The target was putative ComF operon protein 2 from Aneurinibacillus.

Target sequence: MKMVNVLEEIAWEVLNEHWDHLDLLCKCEQCKGDVYALMMNALPPRYVTTDAGRVFIKVEFMNEQSLTNVLCQLAKAAEIVAVKPSHPLPNPDLPTVVE

Starting minibinder: NRIRFKIKGIVTAEYDGNIYTAELDSEKGYIARATAISDDGEEATLYALVERDKDGYSAYYMLQVPDKEPLKVRDVEDVKIEEIN

Here is the predicted structure of the unmutated complex.
């Protein structure tokens, strides 16, 4: 059984549509990967196991709200990476809960 | 070799009955950001994602109210986007 997260395709497509125009100090593959990872980490995953499910989710992302969610994450991710061009450290604030 | 934009103007947007206002005044690549303030003093963030049009440039405007989904802002008339070197 092949399971895929459809957000991987959607986020990658959106990133590539805008990548050449982003105002980043470093446009290397690592920085592109950092933007992509930040986008992926901020978007709820949509796992499917069939081509019909994949198409259903892709159609859902044709609506304005879903696209706006992805574009907003692109804008936020690009800003983070633009501040740290050579060594982005996406260290989310980790809870210091030791139980 | 990067294309940059001078983006200047006022964006207003309604979200759940609240009217937010943001002023854009920046020189950026394809993404610009400004603080939006509601009539009640609540803060949100406005993003402008510049897109190439047939005969020029327009932008995809998004209002991010904290803890809410972002909203596409429509009917933005008071923003000028000019390419710069």
């Amino acid at each position: 059984m092949k399971m895929v997260n459809v957000l991987e395709e959607i986020a990658w497509e959106v990133l590539n549509e805008h990548w050449d125009h982003l105002d980043l100090l470093c446009k290397c593959e690592q920085c592109k990967g950092d933007v992509y990872a930040l986008m992926m980490n901020a978007l709820p995953p949509r796992y499917v196991t069939t081509d019909a499910g994949r198409v259903f989710i892709k159609v859902e992302f044709m609506n304005e709200q879903s696209l706006t969610n992805v574009l907003c994450q692109l804008a936020k991710a690009a800003e983070i990476v633009a501040v740290k061009p050579s060594h982005p450290l996406p260290n989310p604030d980790l809870p210091t809960v030791v139980e | 070799n990067r294309i940059r934009f001078k983006i200047k103007g006022i964006v207003t947007a309604e979200y759940d009955g609240n009217i937010y206002t943001a002023e854009l005044d920046s020189e950026k690549g394809y993404i610009a950001r400004a603080t939006a303030i509601s009539d009640d003093g609540e803060e949100a963030t406005l993003y402008a994602l510049v897109e190439r049009d047939k005969d020029g440039y327009s932008a995809y405007y998004m209002l991010q109210v904290p803890d809410k989904e972002p909203l596409k802002v429509r009917d933005v008339e008071d923003v000028k986007i000019e390419e710069i070197n």

All structures and binding changes described here were computed predictions, not experimental observations.

## Candidate 1

R33V+Y60M+E69D+P70M seemed to diminish predicted affinity greatly. In the starting binder, R33 had formed a salt bridge with target E79, while Y60, E69 and the P70 backbone had hydrogen-bonded to target T68, N69 and Q65, respectively. The variant could not be placed reliably on the target, so no single edit could be blamed. The starting design was retained.

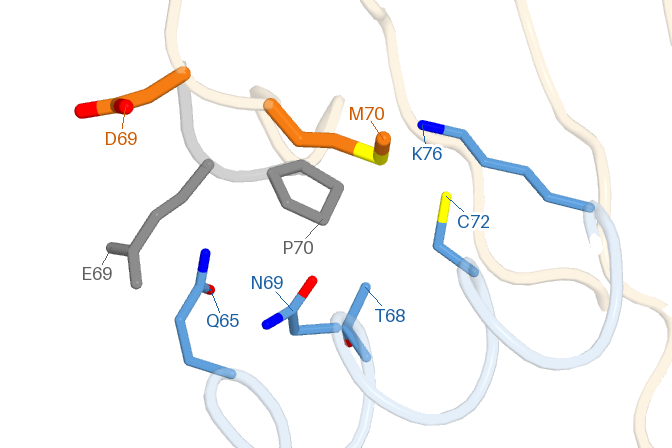
P70M and E69D are shown near target Q65, T68, N69 and C72, with old side chains gray, new ones orange and target residues blue. Dashes in these pictures mark polar contacts in a single prediction; the text counts only contacts that most of the models share.

## Candidate 2

The Y30I+Q64D variant was predicted to bind more strongly than the starting design. Binder loop residue Y30 had rested against target H21 alone, whereas the branched, nonpolar I30 also reached target H18 and L22. On strand 5, D64 replaced a hydrogen bond to target K76 with a salt bridge and also touched target C72. Either gain might have outweighed the hydrogen bond lost between binder E69 and target N69. Both edits were kept.

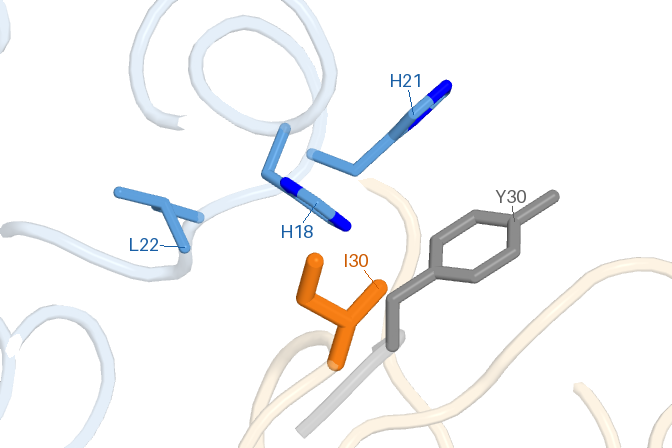
Y30I is shown beside target H18, H21 and L22.

## Candidate 3

If tested, I30L+L71F was expected to come out behind the best design so far. L30 left target H18, H21 and L22 for A82, suggesting that side-chain shape mattered as well as hydrophobicity. Binder position 71 only grazed the target with either residue. Neither edit was kept.

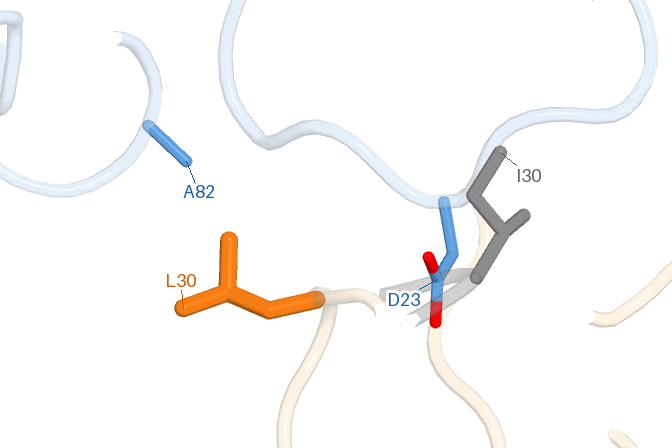
I30L is shown with target D23 and A82, the old binder overlaid on the new pose.

## Candidate 4

With R2I+K6R+Y47F+Y60H, binding was predicted to improve. On strand 4, F47 retained the tyrosine's contacts with target C72, A75 and K76, so the hydroxyl appeared dispensable. On strand 5, the smaller H60 still hydrogen-bonded to target T68 and lay against target L71. I2 gave up a salt bridge to target D23, and position 6 stayed out of contact. Binder K72 gained contacts with target Q65 and T68, so the benefit may have been indirect. All four edits were carried forward.

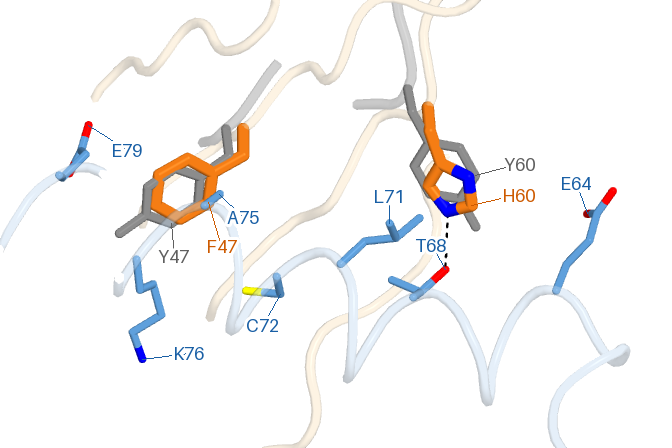
Y47F and Y60H are shown with target T68, L71, C72, A75 and K76.

## Candidate 5

L71D+K72Q seemed to leave predicted affinity intact. In this binder loop, Q72 exchanged lysine's salt bridge with target E64 for a hydrogen bond, while D71 gained a hydrogen bond to target Q65. The changes may have offset each other, and neither was adopted.

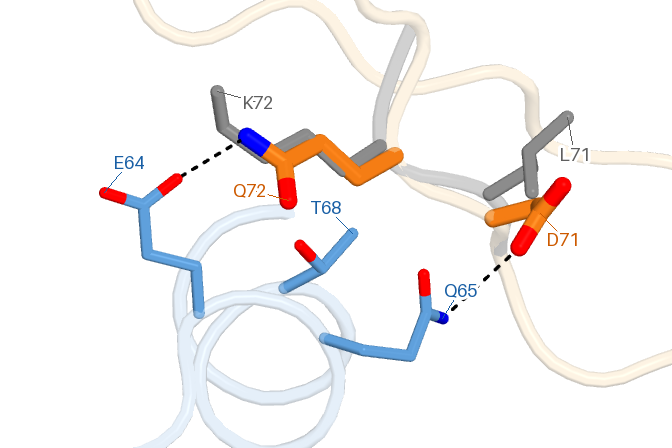
K72Q and L71D are shown near target E64, Q65 and T68.

## Candidate 6

The I3K+G29A variant was expected to bind more strongly than the best design so far. Binder G29 had only brushed the target, but A29 settled against target D23. Alanine also restricts the backbone more than glycine and may have steadied this loop. K3 lost isoleucine's contact with target H21, leaving its contribution unclear. Both edits were kept.

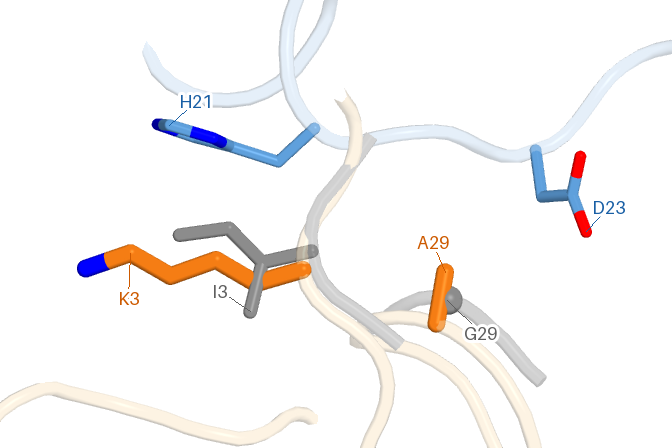
G29A and I3K are shown with target H21 and D23.

## Candidate 7

In a test, K72Y+K80T was predicted to fall far behind the best design so far. Binder K72 had paired its positive charge with target E64; the neutral, bulky tyrosine offered a hydrogen bond instead. Binder H60 and E69 also lost their hydrogen bonds to target T68 and N69. Position 80, on strand 6, had no lasting target contact. The pair was discarded.

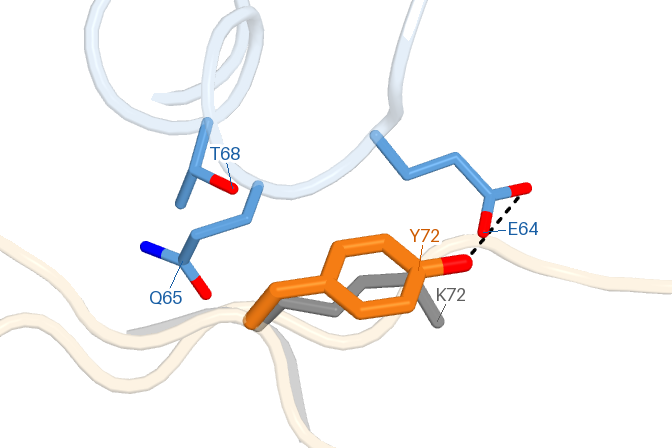
K72Y is shown beside target E64, Q65 and T68.

## Candidate 8

With K72Y+E77K, modelled binding was severely compromised. Binder loop position 77 was out of contact before and after, while the salt bridge from position 72 to target E64 and the H60 bond to target T68 vanished again. A new hydrogen bond from binder E51 to target H18 apparently could not compensate. Both edits were dropped.

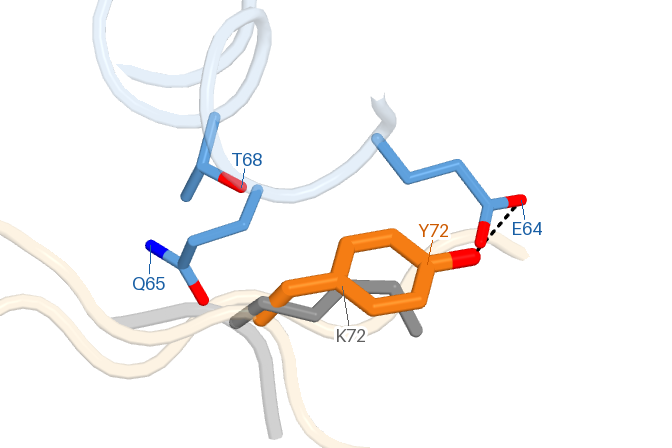
Target E64, Q65 and T68 are drawn around K72Y.

## Candidate 9

R4N+M62F appeared to lower computed affinity sharply. Uncharged N4 lost its loop's salt bridge to target D23. On strand 5, flexible M62 had fitted against target T68, L71 and C72, but the stiffer F62 missed C72. The binder shifted, pulling I30 off target H18, H21 and L22. Either edit could have been responsible, and neither was kept.

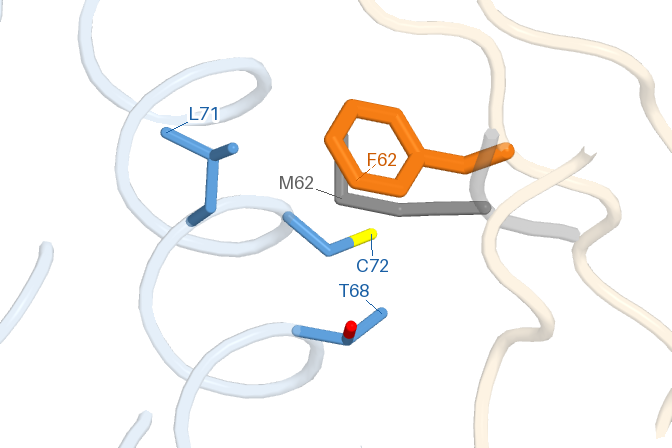
M62F is shown with target T68, L71 and C72.

## Candidate 10

The L24F+K72Y variant was predicted to bind far more weakly than the best design so far. Binder position 24, on strand 2, made no stable target contact. Y72 preserved the backbone hydrogen bond to target Q65 but not the salt bridge to target E64, and H60 again lost its hydrogen bond. The pair was rejected.

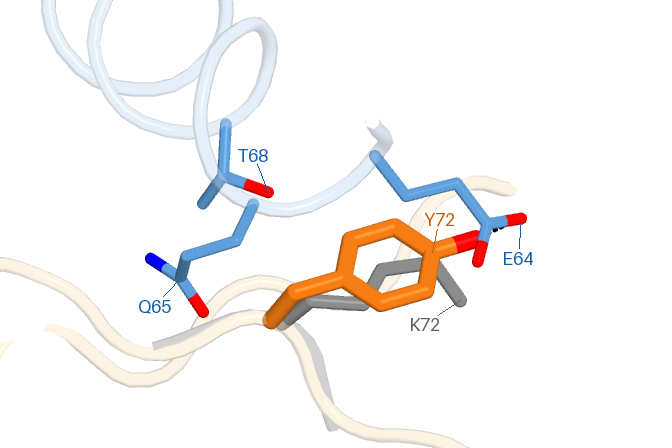
K72Y is drawn against target E64, Q65 and T68.

## Candidate 11

If tested, D67G+K72Y was expected to trail the best design so far by a wide margin. Here Y72 lay against target E64 without even a hydrogen bond to it, and the H60 bond to target T68 was absent. Glycine might have loosened the binder loop, although position 67 held no target contact. Neither edit was retained.

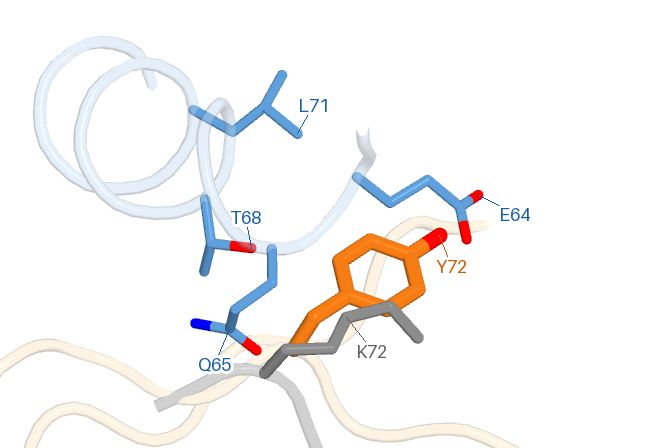
K72Y is shown with target E64, Q65, T68 and L71.

## Candidate 12

With I31L+R33N+F47L+K72S, binding was predicted to suffer. The short, neutral N33 and S72 lost salt bridges to target E79 and E64, and L47 only skimmed the helix that phenylalanine had covered. On strand 3, L31 left target L22 and reached target K76 and E79 as the binder shifted. These effects could not be separated, and all four edits were dropped.

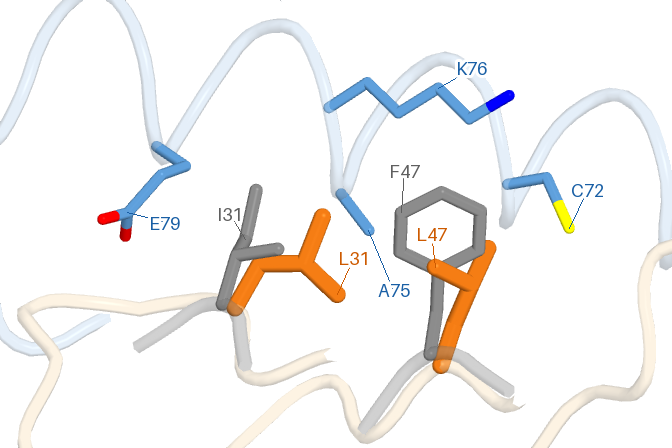
I31L and F47L are shown with target C72, A75, K76 and E79, the old binder overlaid on the new pose.

## Candidate 13

L46I+K72Y seemed to reduce predicted affinity greatly. The conservative edit at binder position 46, on strand 4, involved no steady target contact. Y72 again lacked the salt bridge to target E64, and hydrogen bonds to target T68 and N69 disappeared, suggesting a disturbance beyond the edited site. The pair was set aside.

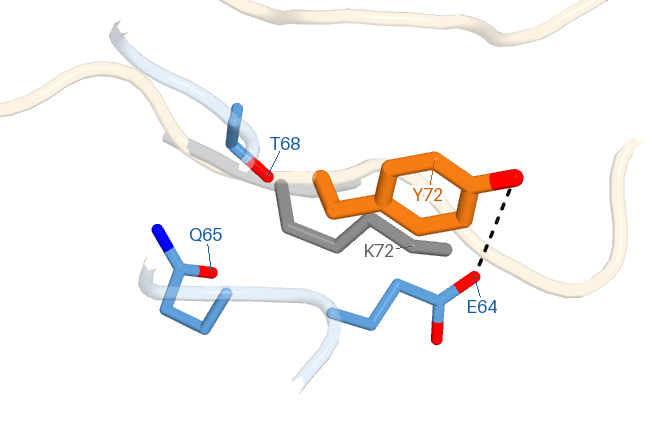
K72Y appears alongside target E64, Q65 and T68.

## Candidate 14

The D55N+K72Y variant was expected to bind much more weakly than the best design so far. Binder loop position 55 did not engage the target, and the same bonds were lost as in candidate 13. K72Y had not been tried alone, but similar losses with different noncontacting partners made it the likely cause. Neither edit was kept.

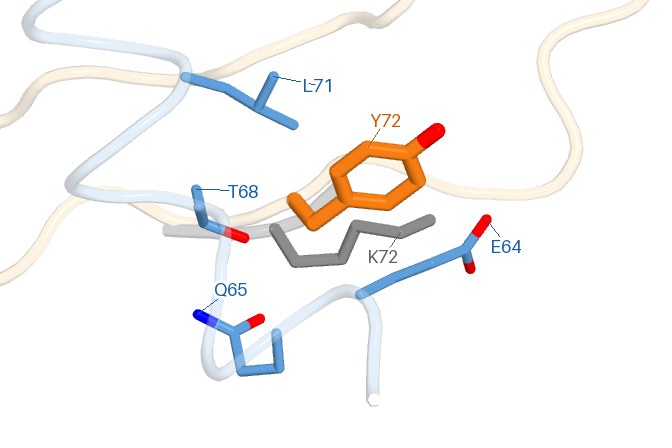
Target E64, Q65, T68 and L71 are drawn around K72Y.

## Candidate 15

In a test, I2L+R33W was predicted to finish far behind the best design so far. On strand 3, W33 still touched target E79 but could not replace arginine's charge pairing, a plausible reason for the decline. Binder L2 moved from glancing contacts around target D23 onto target L25. Both edits were discarded.

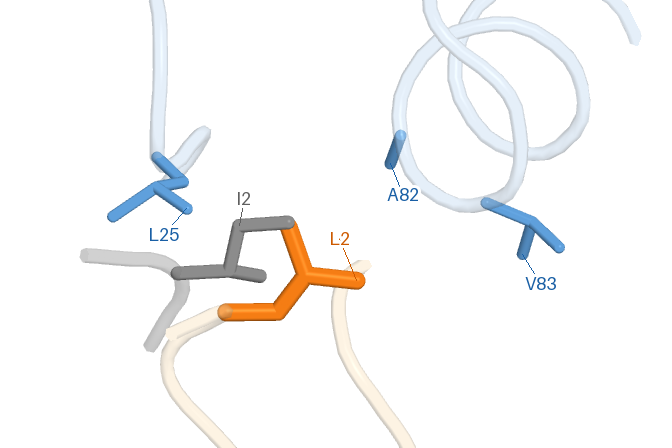
I2L is shown with target L25, A82 and V83, the old binder overlaid on the new pose.

## Candidate 16

With I30L+M62Y, computed binding was badly compromised. Y62 retained methionine's partners, but L30 abandoned target H18, H21 and L22, as in candidate 3. The binder shifted, separating R4 from target D23 and I31 from target L22 and A75. A shift had also accompanied M62F, so both edits were suspect, and neither was kept.

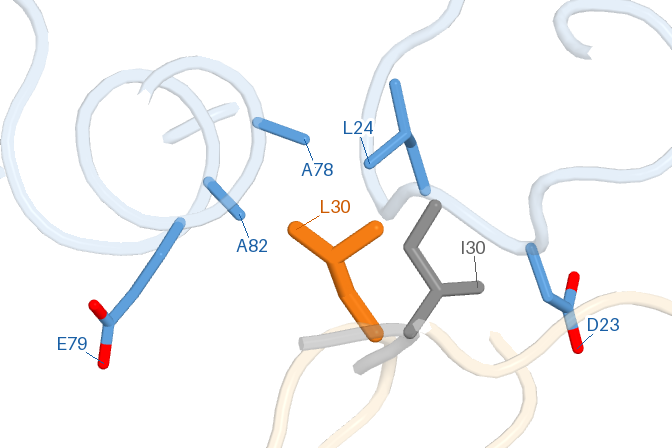
I30L is shown with target D23, L24 and A82, the old binder overlaid on the new pose.

## What the target wanted

Candidate 6 was the best overall. It carried R2I+I3K+K6R+G29A+Y30I+Y47F+Y60H+Q64D and was predicted to bind far better than the start, with a confidently modelled interface.

Final sequence: NIKRFRIKGIVTAEYDGNIYTAELDSEKAIIARATAISDDGEEATLFALVERDKDGYSAHYMLDVPDKEPLKVRDVEDVKIEEIN

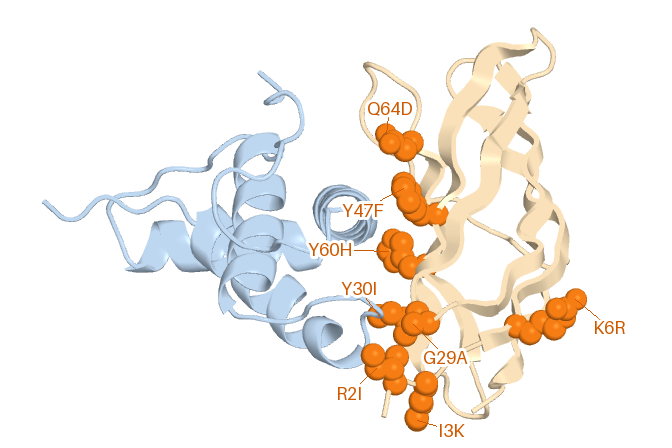
The final complex is shown with the target pale blue, the binder pale orange and side chains differing from the start as orange spheres.

The predictions favored a closely fitted nonpolar surface: binder I30 and I31 around target L22, F47 against target C72, A75 and K76, and L49 and flexible M62 beside target L71. Small A29 rested on target D23, while H60 supplied a hydrogen bond to target T68, and E69 and P70 held target N69 and Q65.

Around this surface they favored complementary charges, pairing binder R4 with target D23, R33 with target E79, D64 with target K76, and K72 and R74 with target E64. Glutamine at 72 was tolerated alongside L71D, so that charge was not indispensable. Although the evidence came from combined edits, the predictions argued against leucine at 30, aromatic rings at 62, tyrosine at 72 and removal of the arginines at 4 and 33.